Biochemist: The target is a winged helix-turn-helix transcriptional regulator from Bacteroidota.

Target sequence: MAMIMEIIGGKWKPCLIHNIWHGHRRPSELQRLNPKASRRVLYQQLQELEEHGIIERVVYPVLPPKVEYFLTELGNSLLPVISVMDEWGAQYLSNPSKQPLLSKEV

Starting nanobody: QVQLVESGGGLVQAGGSLRLSCAASGSTFSIYAMGWYRQAPGKERELVAAILDRGDSTYYADSVKGRFTISRDNAKNTVYLQMNSLKPEDTAVYYCAAEDYFTETLYWGQGTQVTVSS

Predicted starting complex, target first:
């Protein structure tokens, strides 16, 4: 558990992996999909994912220069993990009766 | 978000050298791609050189390759253009530019005049 959290344990990292998998590869697209994240935090978390080998940054020789992120082979291998997390979260949030801490009177 | 101030322009003889500097305000300098553009009278503004946020990728117009060098110092929030072997056709107002890839916004400095006499 601790090792995977070193890789994907940033607040936005699972979302960024999911977004990139769905073809949203430019920093502006990733920012639009994550409007609550600051640019500095997104930049830092993208850099951390790159340093862990989960994504790669591609620079295109156009004017002005264009940057895109792609999942690596290792990054693609995380998709089942990300998908299970997303499915569980959606089920949990859509059914208040399965949230005992939120539904219990203390 | 970013303010850019160019310096280092002036009058120089053909074959001479100048170093342009662009000081940026703000802690976000390290996330910008930086570039130098130039505009001669009656002509469109053209990209001369660009350097990405990490300094690992550079691009040059064909007219300046081998003569101009772009570099950046993220600790000083500064981008440089070293211009060697200057020619009269390099005479222009040179503009520093910063691109924020997350907002797709391009910021401009006020420009600095470079004049190359023959």
């Amino acid at each position: 558990m601790a090792m995977i959290m070193e890789i994907i344990g940033g607040k936005w990292k699972p979302c960024l992996i999911h977004n990139i998998w769905h073809g949203h590869r430019r920093p502006s697209e990733l920012q639009r999909l994550n409007p609550k994240a600051s640019r500095r935090v997104l930049y830092q978390q993208l850099q951390e994912l790159e340093e862990h080998g989960i994504i790669e940054r591609v620079v295109y020789p156009v004017l002005p220069p264009k940057v895109e992120y792609f999942l690596t082979e290792l990054g693609n291998s995380l998709l089942p993990v990300i998908s299970v997390m997303d499915e569980w979260g959606a089920q949990y949030l859509s059914n208040p009766s399965k949230q005992p801490l939120l539904s219990k009177e203390v | 978000q970013v303010q850019l101030v160019e310096s280092g322009g002036g009058l120089v003889q053909a074959g001479g050298s100048l170093r342009l500097s662009c000081a940026a305000s703000g802690s976000t300098f390290s996330i910008y791609a930086m570039g130098w553009y130039r505009q001669a009278p009656g002509k469109e503004r053209e990209l001369v050189a660009a350097i990405l946020d990490r300094g690992d990728s550079t691009y040059y117009a064909d007219s300046v390759k081998g003569r101009f060098t772009i570099s950046r110092d993220n600790a000083k929030n500064t981008v440089y253009l070293q211009m060697n072997s200057l020619k009269p056709e390099d005479t222009a107002v040179y503009y520093c530019a910063a691109e924020d890839y997350f907002t797709e916004t391009l910021y401009w400095g006020q420009g600095t005049q470079v004049t190359v006499s023959s």

Structural biologist: The structures and outcomes here all come from a prediction model, and no binding has been measured.

Biochemist: Numbering straight along each chain, what does Arg54Gly do in the nanobody's CDR2?

Structural biologist: It is disfavored by the calculation. Arg54 forms a salt bridge with the target's Glu50 and lies against the target's Arg57, despite their like charges. Glycine makes no lasting contact, and the pose shifts: the nanobody's Ala50, Leu52 and Tyr59 leave the target's Pro65, while its Tyr37 and Leu106 reach the target's Leu63 and Pro64. The salt bridge probably helps hold the orientation.

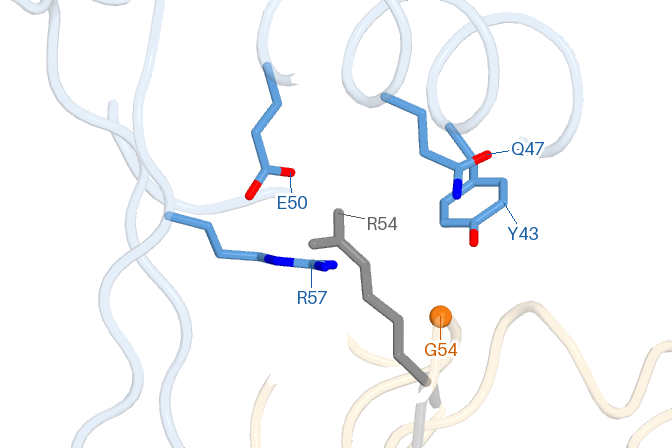
Arg54Gly near the target's Glu50 and Arg57, with the old side chain gray, the new one orange and target residues blue. Dashes in these pictures mark polar contacts in a single prediction; only those that persist from model to model count as bonds in the text.

Biochemist: What about Arg54Tyr?

Structural biologist: That comes out far behind in the prediction. The model cannot place the nanobody reliably, so the new contacts are unknown. Tyrosine is long and polar, but lacks a positive charge to pair with the target's Glu50.

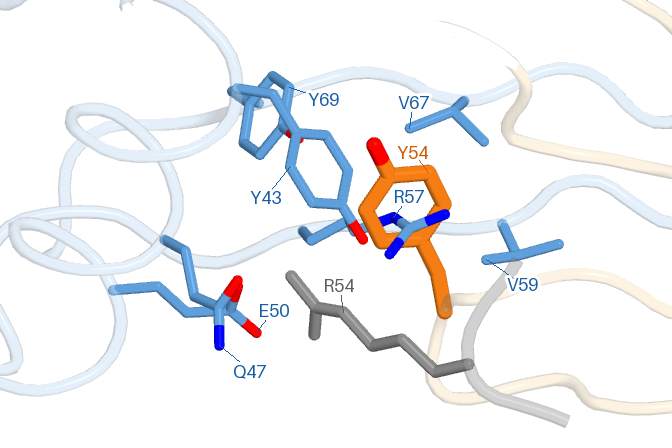
Arg54Tyr laid onto the earlier pose, near the target's Glu50, Arg57 and Tyr69.

Biochemist: And next door, Asp53Tyr?

Structural biologist: Predicted affinity is much lower, with no trustworthy pose. Asp53 touches and hydrogen-bonds to the target's Tyr43 and forms a salt bridge with its Arg57. A bulky, neutral ring presumably cannot serve both partners as the small carboxylate does.

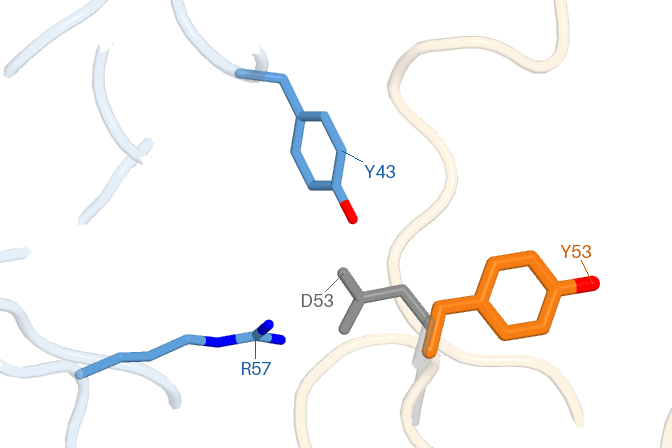
Asp53Tyr laid onto the earlier pose, beside the target's Tyr43 and Arg57.

Biochemist: How does Glu104Thr fare in CDR3?

Structural biologist: It is predicted to diminish binding. Glu104 pairs with the target's Arg26 and both touches and hydrogen-bonds to its Ser28. The shorter, neutral threonine only grazes Ser28, and the nanobody's Tyr101 loses a hydrogen bond to the target's Pro65 backbone. Reach and charge may both matter here.

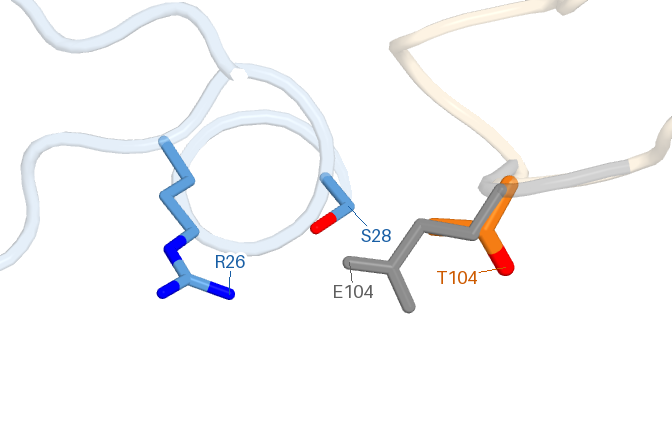
Glu104Thr with the target's Arg26 and Ser28.

Biochemist: What happens with Thr103Ile, in the same loop?

Structural biologist: Predicted affinity is essentially unchanged, so the mutation is not kept. Isoleucine rests against the target's Arg39, which threonine only brushes, but the nanobody's Phe102 loses touch with the target's Leu42. The two changes may cancel.

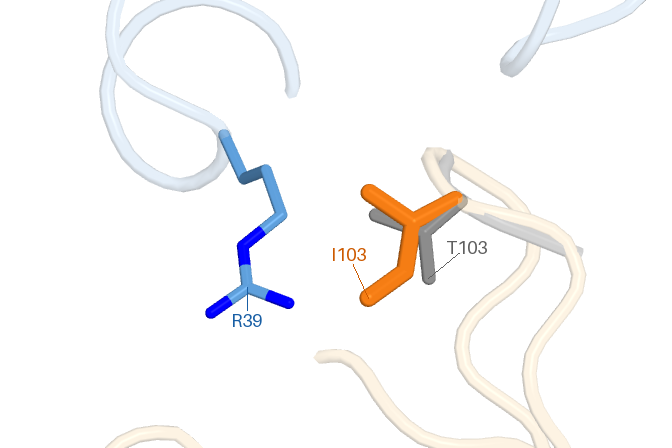
Thr103Ile beside the target's Arg39.

Biochemist: Back in CDR2, what about Arg54Trp?

Structural biologist: The calculation strongly disfavors it, and the pose is uncertain. Tryptophan offers a broad surface but, like glycine and tyrosine, cannot replace the salt bridge to the target's Glu50.

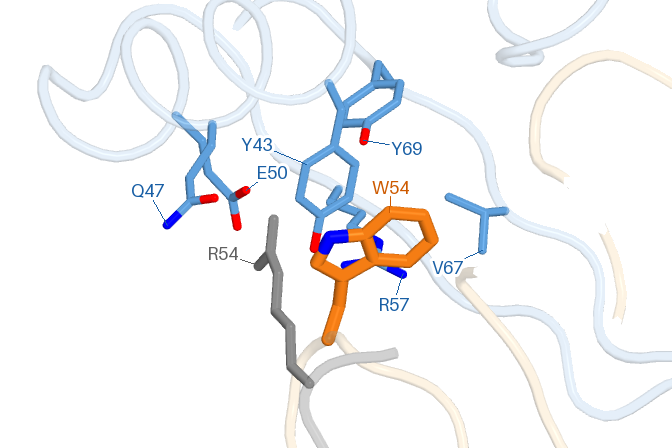
Arg54Trp laid onto the earlier pose, near the target's Glu50, Arg57 and Tyr69.

Biochemist: What does Asp100Tyr do in CDR3?

Structural biologist: It is predicted to destabilize the complex greatly, leaving no dependable pose. Asp100 sits against the target's helical Arg39 and forms a salt bridge with it. Aromatic rings can stack on arginine, but this spot seems to suit a compact negative charge.

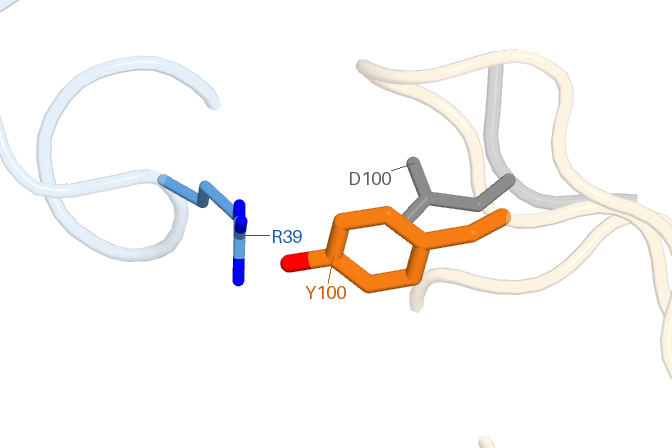
Asp100Tyr with the target's Arg39.

Biochemist: Suppose a candidate carries Asp53Pro/Tyr101Asn.

Structural biologist: It falls far behind in the prediction, without a reliable placement. Proline cannot supply Asp53's polar bonds. In CDR3, Tyr101 lies against the target's Pro27 and Val67 and hydrogen-bonds to the backbones of its Ser28 and Pro65, and asparagine has much less surface to offer. Either mutation could be responsible.

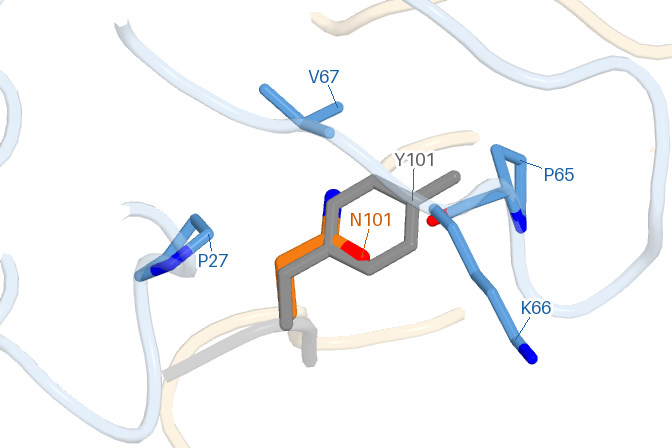
Tyr101Asn near the target's Pro27, Pro65 and Val67.

Biochemist: And Tyr59Trp/Phe102Tyr, which keeps both positions aromatic?

Structural biologist: Predicted affinity drops sharply, and the model settles on no clear pose. CDR2's Tyr59 covers the target's Val59, Pro61 and Pro65. CDR3's Phe102 nestles among the target's Pro27, Gln31, Arg39, Leu42, Tyr43 and Leu46. An added hydroxyl might fit that largely nonpolar pocket poorly, or tryptophan might be too large at 59; this candidate cannot separate the two.

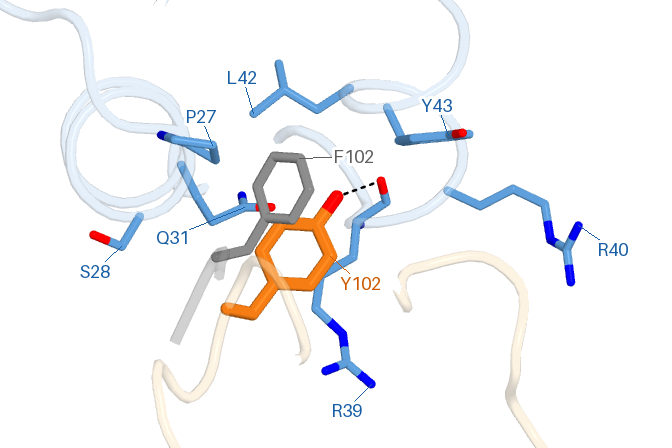
Phe102Tyr among target residues including Pro27, Gln31, Leu42 and Tyr43.

Biochemist: How about Tyr101Gly/Glu104Met?

Structural biologist: The pair is disfavored by the calculation. Glycine keeps the backbone hydrogen bond to the target's Ser28 but loses the ring's contacts and the bond to Pro65. Methionine touches Ser28 without glutamate's hydrogen bond or salt bridge. Elsewhere, the nanobody's Ile31 and Asp53 release the target's Tyr43, while its Phe29 moves onto the target's Arg39, Arg40 and Tyr43. That rearrangement apparently does not make up for the combined losses.

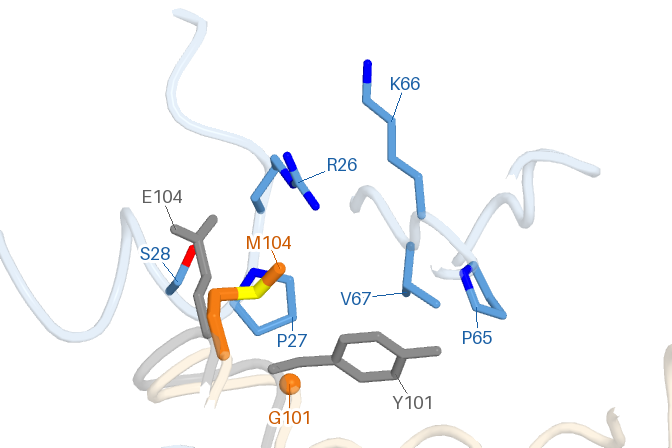
Tyr101Gly/Glu104Met near the target's Arg26, Pro27, Ser28, Pro65 and Val67.

Biochemist: What does Ser30Asn/Ser57Phe do?

Structural biologist: It is predicted to boost binding and becomes the best design so far. In CDR1, asparagine only skims the target's Tyr43, as serine does. In CDR2, Ser57 hardly reaches the target's Val59, whereas phenylalanine covers Val59, Pro61 and Pro65. The nanobody's Tyr59 gives up the first two of these, and its Ala50 the third. A hydrophobic side chain on this nonpolar patch is a plausible explanation, though neither mutation is tested alone.

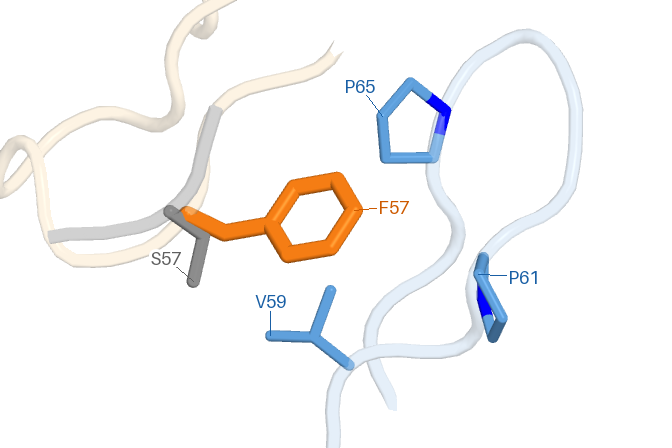
Ser57Phe with the target's Val59, Pro61 and Pro65.

Biochemist: On that new background, what about Arg54Ser?

Structural biologist: Predicted affinity is far lower, and the pose cannot be trusted. Small, large and polar replacements all do worse than arginine, which points to its charge pairing with the target's Glu50. The contacts do not explain why glycine costs less than the others.

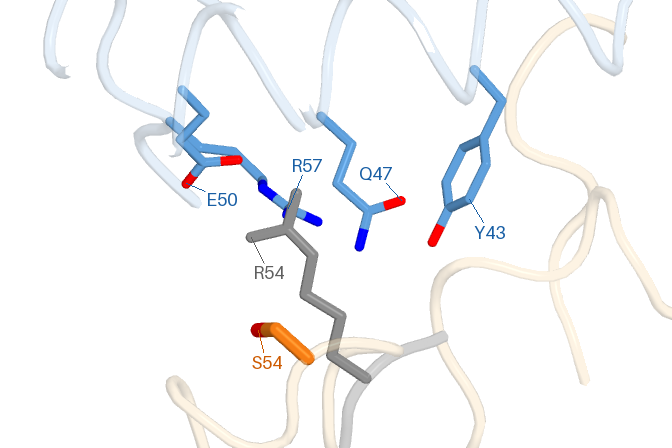
Arg54Ser near the target's Glu50 and Arg57.

Biochemist: And Glu99Tyr in CDR3?

Structural biologist: That is predicted to stabilize the complex, and it joins the best design so far. Glu99 touches the target's Pro64 with no salt bridge to satisfy its charge. Tyrosine spans both Pro64 and Pro65, while the nanobody's Phe57 comes off Pro65. Aromatic faces sit well on proline rings, which likely explains the gain.

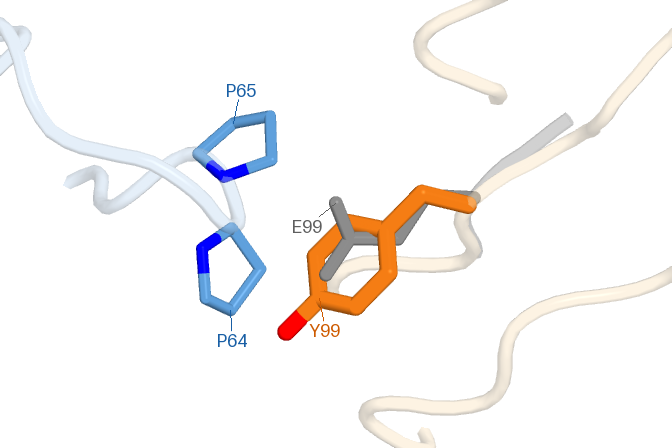
Glu99Tyr with the target's Pro64 and Pro65.

Biochemist: What comes of Ser27Asp/Phe102Gly?

Structural biologist: The calculation disfavors it heavily. CDR1's Ser27 hydrogen-bonds to the target's Arg40, whereas aspartate merely brushes the target's Arg39. Glycine vacates Phe102's pocket, making only faint contact with the target's Ser28, Gln31 and Arg39, and the nanobody's Asp53 no longer rests on the target's Tyr43. The empty pocket looks costly, but the effects of the two mutations cannot be separated.

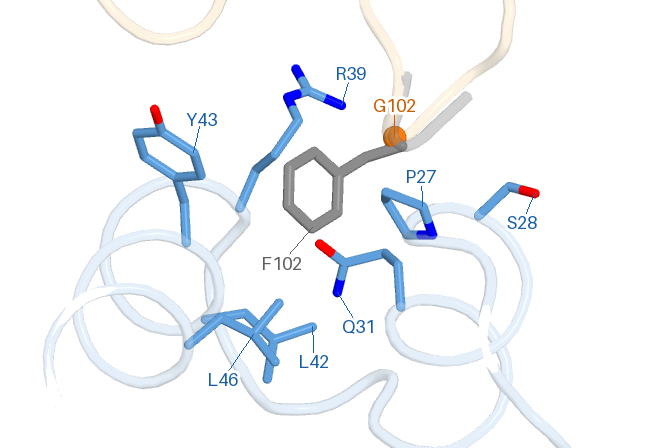
Phe102Gly among target residues including Pro27, Arg39, Leu42, Tyr43 and Leu46.

Biochemist: What about Phe57Ile in CDR2?

Structural biologist: It comes out ahead in the prediction and is carried forward. By now Phe57 rests only on the target's Val59, and isoleucine does the same, while the nanobody's Asp56 loses a salt bridge to the target's Arg57. These contacts do not explain the gain, but they suggest that the position needs no aromatic ring.

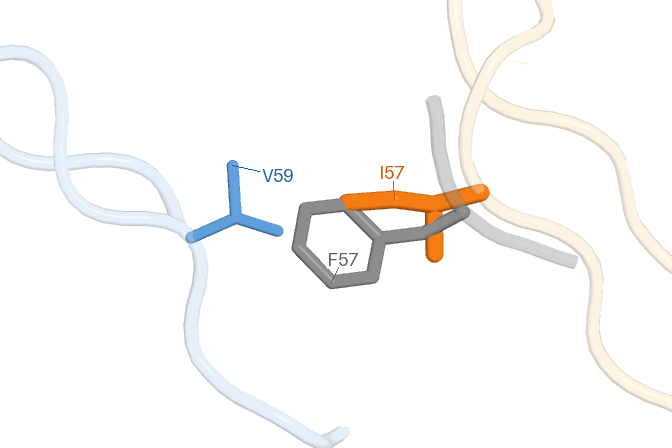
Phe57Ile with the target's Val59.

Biochemist: And Leu52Ser/Tyr99Met?

Structural biologist: Together they are predicted to diminish binding severely. CDR2's Leu52 touches the target's Pro65, whereas serine makes no stable contact. Methionine at 99 keeps Pro65 but loses Pro64. Both mutations uncover part of the proline-rich loop, and either could account for the drop.

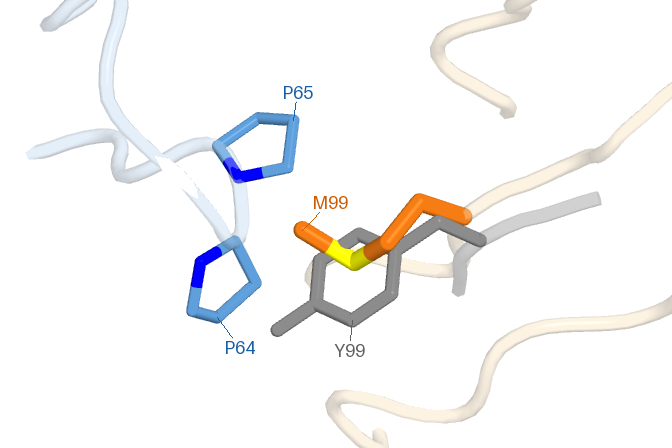
Tyr99Met with the target's Pro64 and Pro65.

Biochemist: Which design is best overall?

Structural biologist: The one carrying Ser30Asn/Ser57Ile/Glu99Tyr. Its predicted affinity is much higher than that of the starting nanobody, and its interface is modelled with confidence.

Its sequence is: QVQLVESGGGLVQAGGSLRLSCAASGSTFNIYAMGWYRQAPGKERELVAAILDRGDITYYADSVKGRFTISRDNAKNTVYLQMNSLKPEDTAVYYCAAYDYFTETLYWGQGTQVTVSS

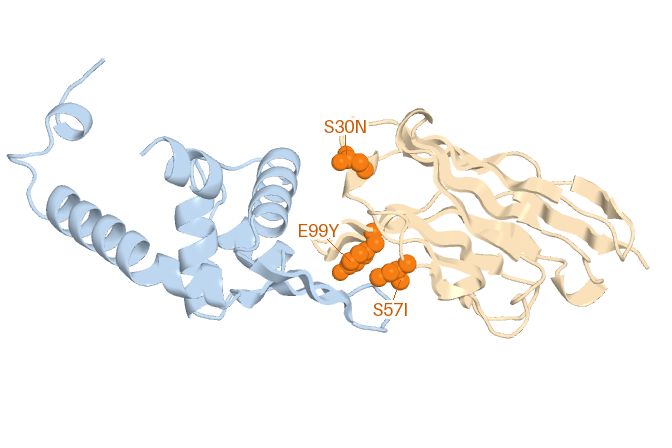
The final complex, with the target pale blue, the nanobody pale orange and the side chains that differ from the start as orange spheres.

Biochemist: So what does this target want from a binder?

Structural biologist: The predictions favor matched charges alongside nonpolar packing. The nanobody's Asp53, Arg54 and Asp100 pair with the target's Arg57, Glu50 and Arg39, respectively. Glutamate is preferred at 104, where it hydrogen-bonds to the target's Ser28, although its salt bridge to Arg26 is absent from the final model.

Phe102 fills the pocket by the target's Leu42, Tyr43 and Leu46, and Tyr101 covers the target's Pro27, Pro65 and Val67. Both look worth keeping, though they are only ever mutated alongside another position.

Along the target's stretch from Val59 to Pro65, the predictions favor hydrophobic cover: Ile57 on Val59, Tyr99 on Pro64 and Pro65, Leu52 on Pro65, and Tyr59 and framework Leu47 on Leu63. They argue against trading the paired charges for neutral side chains, even large aromatic ones, and against stripping nonpolar surface from the pocket or the proline-rich loop.